Editing a helical minibinder against a Thermosphaera aggregans DNA-binding protein

The target is a DNA-binding protein from Thermosphaera aggregans, or possibly one domain of it: MEKDIEKLKKEIISLIDESTLPVIKEAFYSNPDVEAVMEKLYEQWESNNHAGIPLDYATYEELLLLHKVAKKVVNSPHEELSRSRMRRAMGLPEKTEEKKSGWKRLFKKA

The starting design is a minibinder of 68 residues: SEERRKLEEQFRELVDLRALLKRIYREESRELEGASEEALERAKAATRRFLRENRREQRKIARKLAAL

Predicted starting complex, target first:
Amino acid sequence: MEKDIEKLKKEIISLIDESTLPVIKEAFYSNPDVEAVMEKLYEQWESNNHAGIPLDYATYEELLLLHKVAKKVVNSPHEELSRSRMRRAMGLPEKTEEKKSGWKRLFKKA
Amino acid sequence: SEERRKLEEQFRELVDLRALLKRIYREESRELEGASEEALERAKAATRRFLRENRREQRKIARKLAAL
């Protein structure tokens, strides 16, 4: 429980903040679920005089969500992440959920 | 040598990503044909920013390698 919490925090930091690839960090922090959680954590961290790090204020459930997204991002192809990042910078729309999964490429629109 | 091998792999990865960024720019810019000059300028500016960012990371790795 406390041991699992510390392991989750350390793994999230290792996967995201210690990445040498800025596209990984941007993909993680731009995820809507991550944004919602991090907004709460930053507010709590500020309310506690910036003691520790924002992740210290996360519940176990919030850490599980952040960890799940971190694993998804680091396992995503770099081309996919970079294209999404470029499209956002250009003001172009995001890919659809089906195209994002990639499985519908085998069929023309089944 | 484990540290050196890891840094060399990270550097190669950044080199590959630099080439990828250029290709993505060309491909996504085709969707902007007929778009405003403002949209085209945003695309160019973003690409320059990403390439500068990539070069900075490459320099960090190169400095670490030189220190070994």

The site centers on a target helix running through His78, Glu79, Ser82, Arg83, Arg85, Met86, Arg87, Ala89 and Met90, a mix of charged and nonpolar side chains. Leu92 and Lys95 follow in a loop, while Thr20, Leu21 and Pro22 form a patch where another loop enters a helix. The binder meets this surface with two helices.

Every structure and binding effect described here is computed, not measured. Each variant is made from, and compared with, the best design so far, called the working design.

What does L20M do in the binder's first helix? Prediction: binding stays about the same. The binder's Leu20 rests against the target's Glu79, and methionine keeps that contact while also reaching His78. Both side chains are nonpolar and similar in size, so they probably do much the same job. The working design keeps leucine.

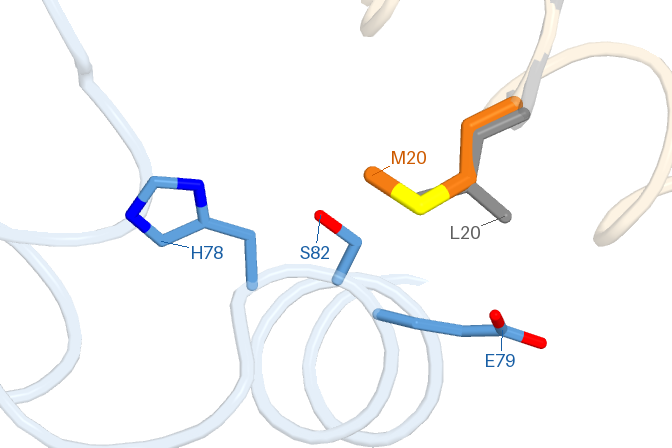
L20M near the target's His78, Glu79 and Ser82, with the old side chain in gray, the new one in orange and target residues in blue. In every panel, a dashed line is a polar contact in that particular model; the text goes by what most predictions agree on, which may be fewer bonds.

How does the binder fare with R23L, F50Y and E53I together? Prediction: it binds much more weakly. The binder's Arg23, on the first helix, forms a salt bridge with the target's Glu79. Its Glu53, on the second, pairs with the target's Arg85 and touches Pro22. Neither nonpolar replacement finds a steady contact, whereas Tyr50 lies against the target's Arg85, Met86 and Ala89 just as phenylalanine does. The lost charge pairs are the likeliest cause, though the edits cannot be separated. None is kept.

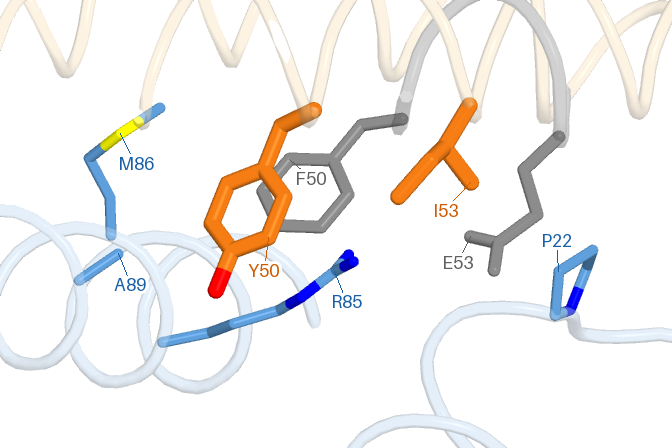
F50Y and E53I with the target's Pro22, Arg85, Met86 and Ala89.

What happens when E28K reverses a charge on the first helix? Prediction: affinity decreases sharply, and the variant has no reliable bound structure. The binder's Glu28 lies against the target's Arg83, Arg87 and Met90, making salt bridges with the arginines. Lysine would put a positive charge among positive charges, so repulsion is a reasonable explanation. Glutamate stays.

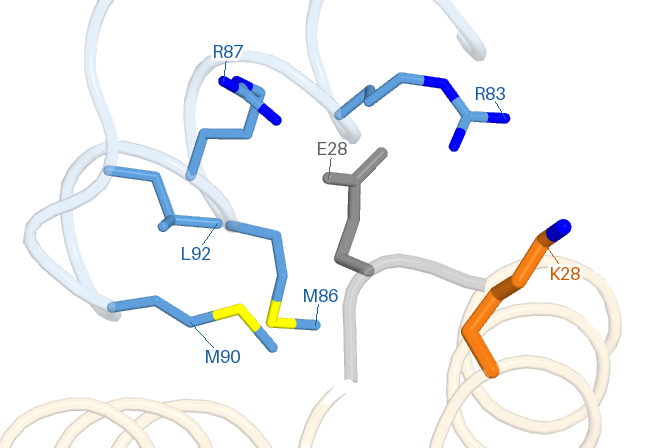
E28K laid onto the earlier design's pose, with the target's Arg83, Met86, Arg87, Met90 and Leu92.

And T47N, on the second helix? Prediction: this variant is expected to be a stronger binder. The binder's Thr47 sits against the target's Met86, which asparagine only grazes. Meanwhile the binder's Tyr25, already touching the target's Met90, gains a contact with Met86. Removing the branched threonine may let the methionine settle against the aromatic ring, an indirect benefit. T47N joins the working design.

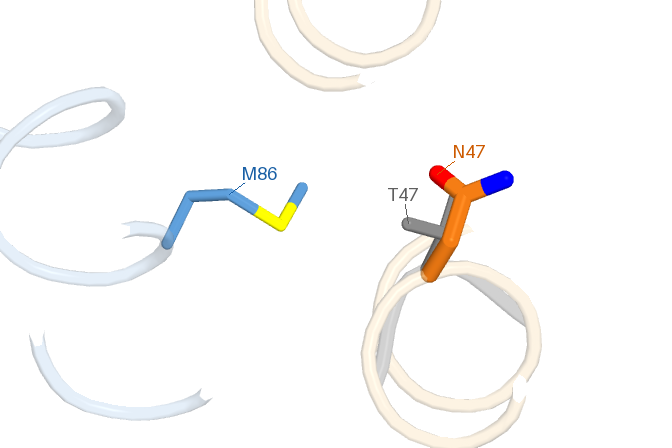
T47N beside the target's Met86.

What comes of combining R23Y, L32A and E53N? Prediction: the result is a far poorer binder. The binder's Tyr23 has no steady partner in place of the target's Glu79. Its Asn53 trades the salt bridge with the target's Arg85 for a hydrogen bond to Glu26. Alanine at binder position 32 hardly reaches the target's Met90 and Leu92, which leucine covers. The binder's Tyr25 and Glu28 also lose Met90, and its Glu31 loses the salt bridge to the target's Arg87. With changes so widespread, no single edit can be blamed, and all are dropped.

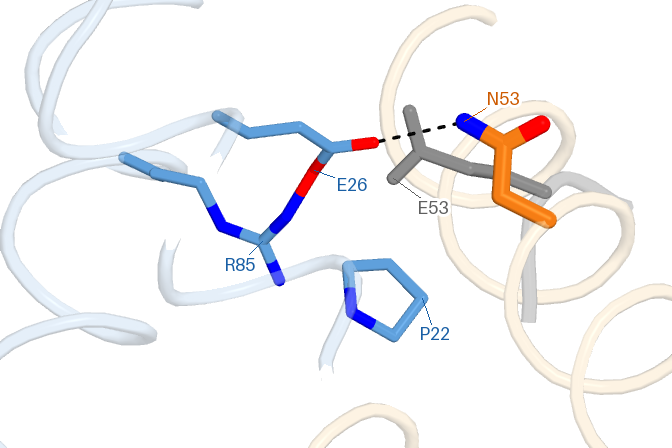
E53N with the target's Pro22, Glu26 and Arg85.

How do L14F, E27D and E31I, all on the first helix, affect the design? Prediction: it is expected to be a much weaker binder. The binder's Phe14 keeps leucine's contact with the target's Leu21 and adds Pro22. However, the shorter Asp27 gives up glutamate's salt bridge to the target's Arg83, and Ile31 gives up both the bridge to Arg87 and the contact with Leu92. Poorer pairing with these arginines may outweigh anything the larger ring offers. The working design is unchanged.

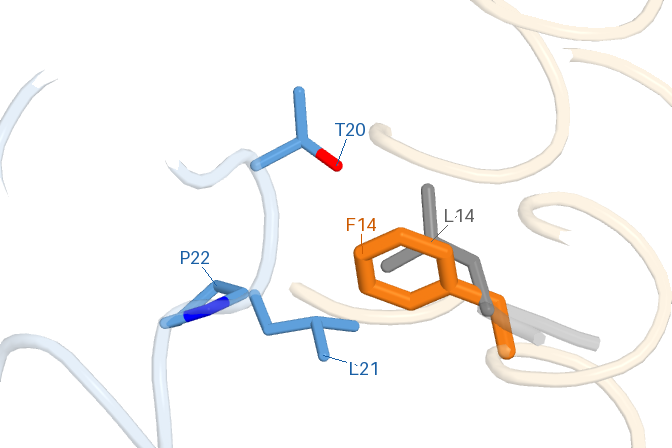
L14F with the target's Thr20, Leu21 and Pro22.

What about L20G, E28W and F50W? Prediction: affinity decreases steeply, and no dependable complex emerges. Without one, explanations must come from the old contacts. Glycine removes the binder side chain lying on the target's Glu79 and tends to destabilize helices. Tryptophan at binder position 28 cannot form salt bridges with the target's Arg83 and Arg87, and at position 50 it may crowd Arg85, Met86 and Ala89. Any of these could contribute, and none is carried forward.

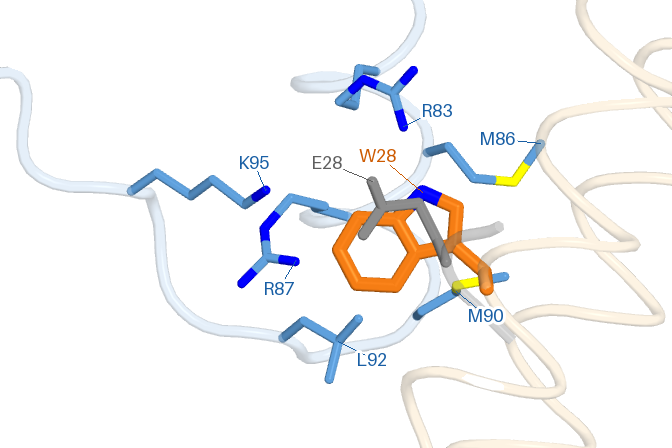
E28W laid onto the earlier design's pose, with the target's Arg83, Met86, Arg87, Met90, Leu92 and Lys95.

What does E53F do on its own? Prediction: the variant binds far more weakly. The binder's Phe53 still touches the target's Pro22 and also reaches Glu26, but it cannot pair with Arg85. The binder's Leu14 shifts from the target's Leu21 to Pro22 as well. This single edit suggests that nonpolar contact is a poor substitute for the salt bridge, which also fits the earlier variants carrying isoleucine or asparagine here. Glu53 remains in the working design.

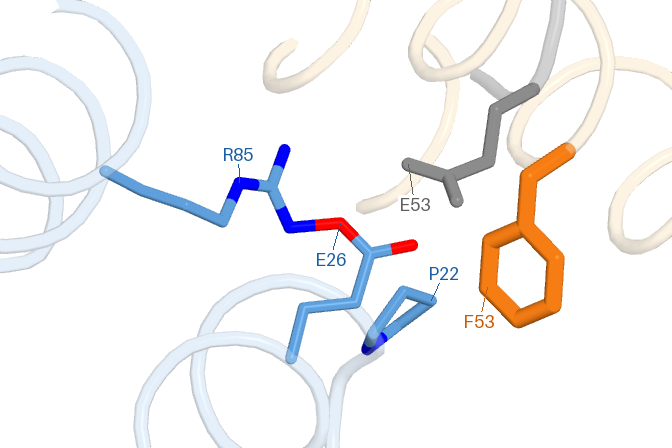
E53F with the target's Pro22, Glu26 and Arg85.

How does the same substitution play out on the first helix, as E27F? Prediction: this is a much poorer binder, with no trustworthy placement on the target. The binder's Glu27 sits near the target's like-charged Glu79, but it also forms a salt bridge with Arg83. Phenylalanine would remove both the possible repulsion and the attraction while adding bulk. The attraction appears to matter more, consistent with the variant containing E27D, and glutamate is retained.

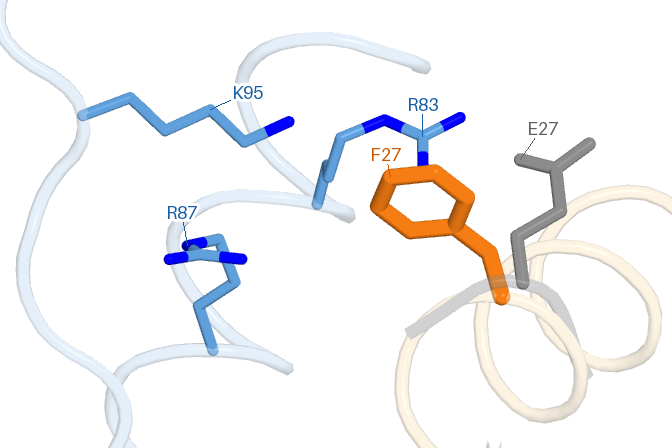
E27F laid onto the earlier design's pose, with the target's Arg83, Arg87 and Lys95.

What is the effect of E13P, L21I and Y25F in the first helix? Prediction: affinity decreases greatly. The contacts do not explain this. The binder's Phe25 keeps tyrosine's contacts with the target's Met86 and Met90, its Ile21 stays at the margin near Ser82 and Met86, and its Pro13 moves closer to the target's Leu21. Proline may distort the helix, or the tyrosine hydroxyl may matter, but neither idea is tested alone. This variant is set aside.

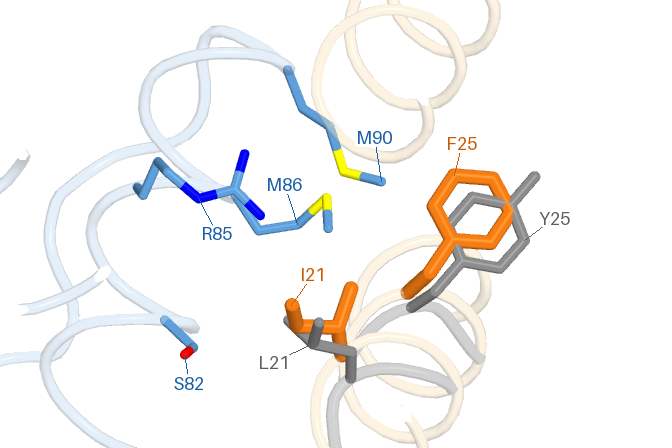
Y25F and L21I with the target's Ser82, Arg85, Met86 and Met90.

How does the design respond to L17Q, L21I and E28D? Prediction: it binds more tightly. The binder's Leu17 only brushes the target, whereas Gln17 settles against the target's Leu21 and hydrogen bonds to Ser82. The binder's Asp28 loses glutamate's close packing with the target's Arg87 and Met90, but keeps the salt bridges to Arg83 and Arg87 and adds one to Lys95. The binder's Ile21 remains marginal, and its Asn47 now lies against the target's Met86.

The new polar contacts plausibly account for the gain, although no edit is isolated. Unlike lysine and tryptophan, aspartate preserves the negative charge facing this basic patch. All three edits enter the working design.

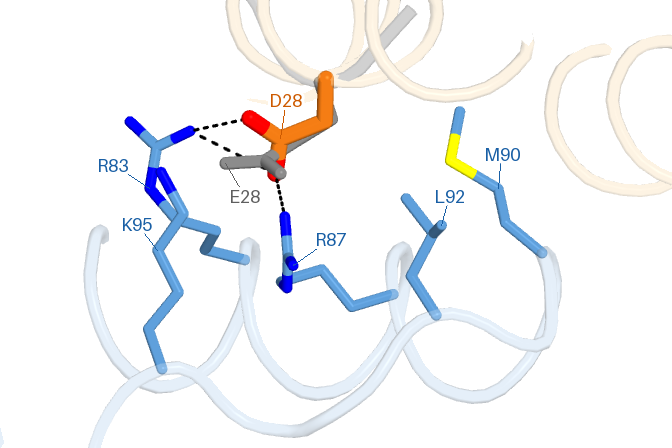
E28D with the target's Arg83, Arg87, Met90, Leu92 and Lys95.

What follows from L20D, E27D and E57S? Prediction: the variant is expected to be a weaker binder. Where the binder's Leu20 lies against the target's His78 and Glu79, aspartate sets a negative charge beside Glu79. The binder's Asp27 again fails to pair with the target's Arg83, and on the second helix its Ser57 only skims Pro22, which glutamate packs against. The hydrogen bond from the binder's Gln17 to the target's Ser82 also disappears. Repulsion and shorter reach probably both contribute, and the edits are not kept.

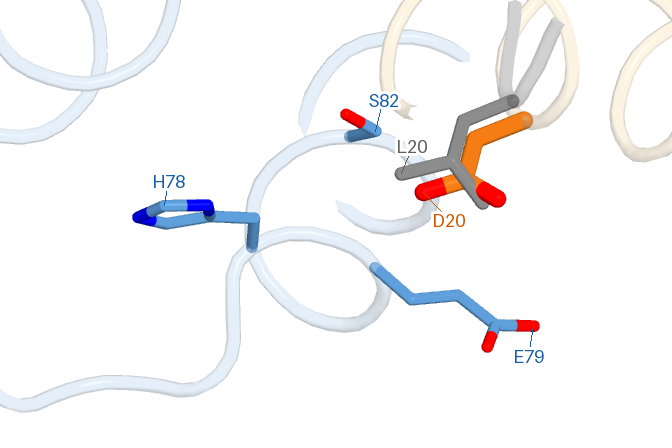
L20D with the target's His78, Glu79 and Ser82.

Does E38A, on the second helix, change anything? Prediction: affinity is essentially unchanged. Neither glutamate nor alanine at this binder position makes a lasting contact with the target, so removing the charge presumably costs no interaction. The working design keeps Glu38.

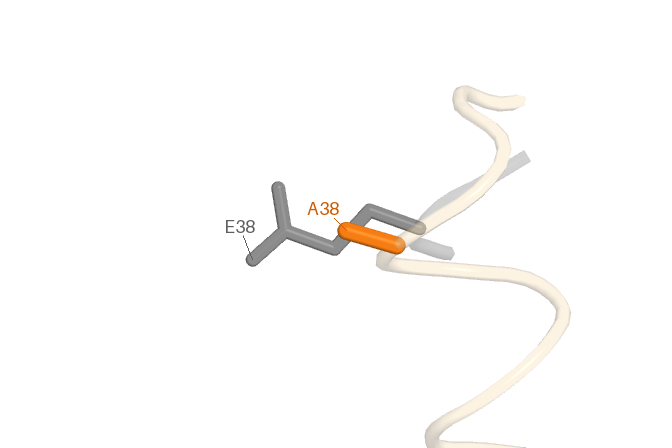
E38A, with no target residue close enough to be drawn.

What about K22Q, on the first helix? Prediction: the variant binds about as tightly as the working design. The binder's Lys22 is next in sequence to the interface residue Arg23, but a helix turns about 100 degrees per residue, so neighbors can face quite different surroundings. Neither lysine nor glutamine engages the target steadily, and lysine stays.

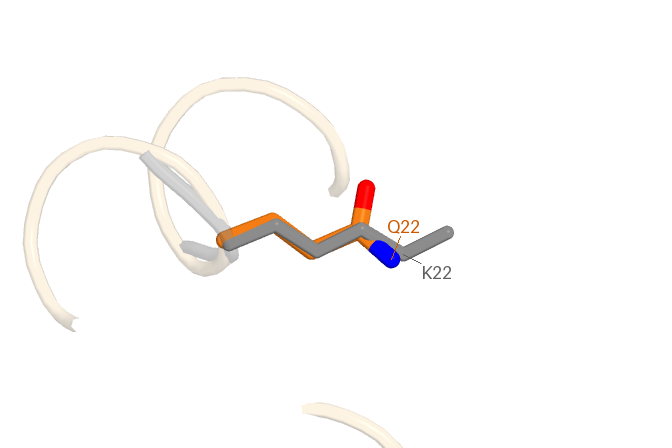
K22Q, with no target residue near enough to show.

How do L14V, E31P and L32V act together? Prediction: they make an about equally good binder. The binder's Val14 barely reaches the target's Thr20 and Leu21. Its Pro31 and Val32 give up the old contacts with the target's Arg87, Met90 and Leu92, and its Asp28 loses the bridge to Arg87. In exchange, the binder's Leu20 gains the target's Ser82 and its Ile61 gains Thr20.

The contacts do not readily explain why so much loss is tolerated. The result does caution against blaming binder positions 14, 31 or 32 for the earlier combined setbacks. The working design stays as it is.

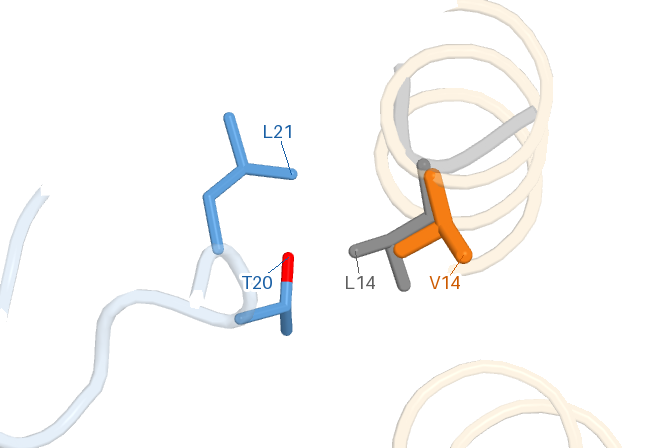
L14V with the target's Thr20 and Leu21, the old binder laid onto the new pose.

What does the charge reversal E9R do early in the first helix? Prediction: there is no clear change in affinity. Neither side chain at binder position 9 has a stable partner on the target. The contrast with E28K suggests that charge matters mainly where it directly faces target charges. Glu9 is retained.

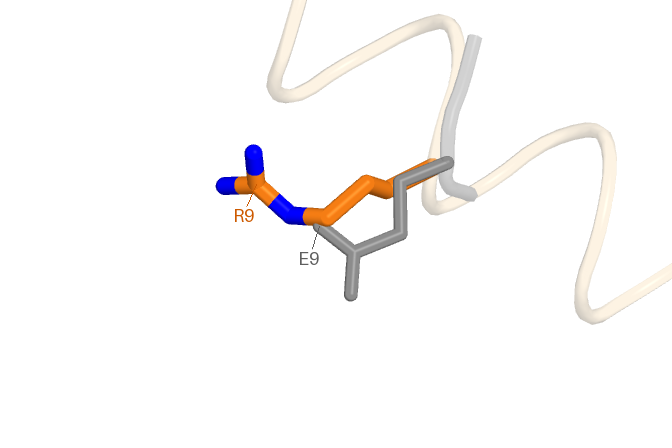
E9R, with no target residue within drawing range.

And E13A, a turn further along? Prediction: binding is about as strong as before. Glutamate and alanine at binder position 13 both just brush the target's Leu21. This suggests that the glutamate side chain is dispensable, and that any harm from the earlier E13P would come from proline itself. The edit is not adopted.

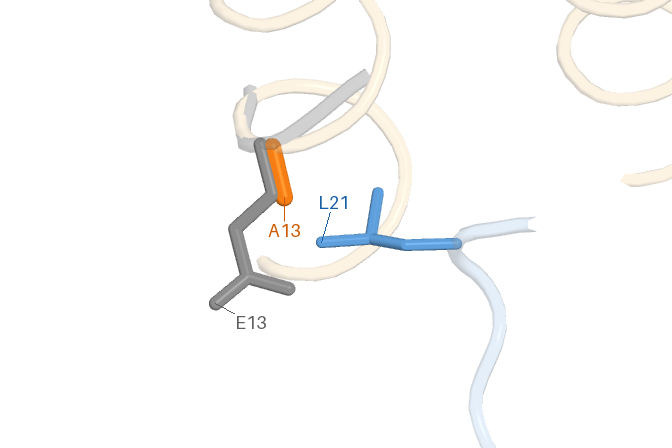
E13A beside the target's Leu21.

What does K44R do on the second helix? Prediction: affinity holds roughly level. The edit preserves the positive charge, and neither side chain makes steady contact with the target, so little would be expected to change. The binder keeps Lys44.

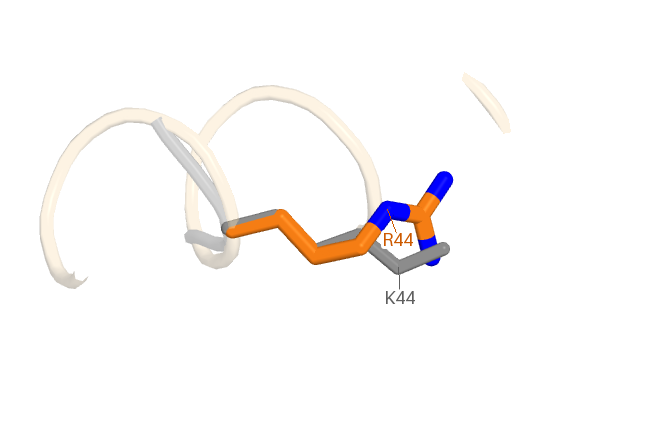
K44R, with no target residue close enough to appear.

The best design overall carries L17Q, L21I, E28D and T47N. It is predicted to bind much more tightly than the starting design, and its interface is modelled with confidence.

Its sequence is: SEERRKLEEQFRELVDQRALIKRIYREDSRELEGASEEALERAKAANRRFLRENRREQRKIARKLAAL

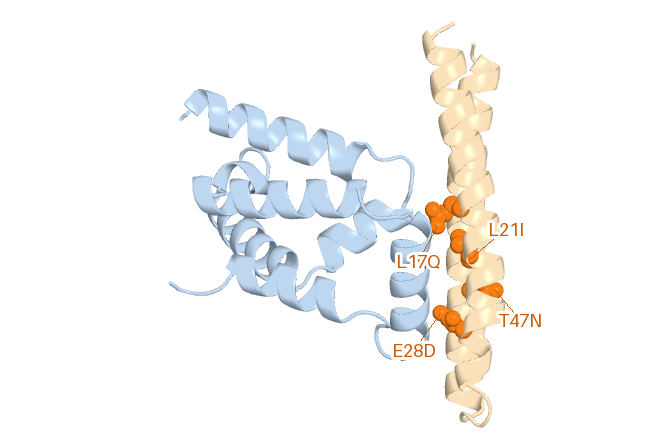
The whole final complex, with the target in pale blue, the binder in pale orange and the side chains that differ from the start as orange spheres.

For this target, the predictions favor acidic side chains facing its basic residues. The binder's Glu27 pairs with the target's Arg83, its Asp28 with Arg83, Arg87 and Lys95, and its Glu53 with Arg85. Single edits support these positions most directly. Position 28 accepts either acid, while position 27 seems to need glutamate's reach. The binder's Arg23, opposite the target's Glu79, also looks worth keeping, though it is only ever changed alongside other residues.

Around those charges, the favored design covers the target's Met86 and Met90 with Ile24, Tyr25, Ala43 and Phe50. The predictions prefer asparagine to threonine at binder position 47, accept leucine or methionine at 20, and support glutamine at 17, facing the target's Ser82, as part of a combined change. Binder positions 9, 13, 22, 38 and 44 tolerate the single edits tried, and 14, 31 and 32 tolerate a joint replacement. What the predictions disfavor most clearly is a positive charge at binder position 28, or an aromatic ring in place of glutamate at 27 or 53. More tentatively, they argue against an acid at position 20 and a proline at 13.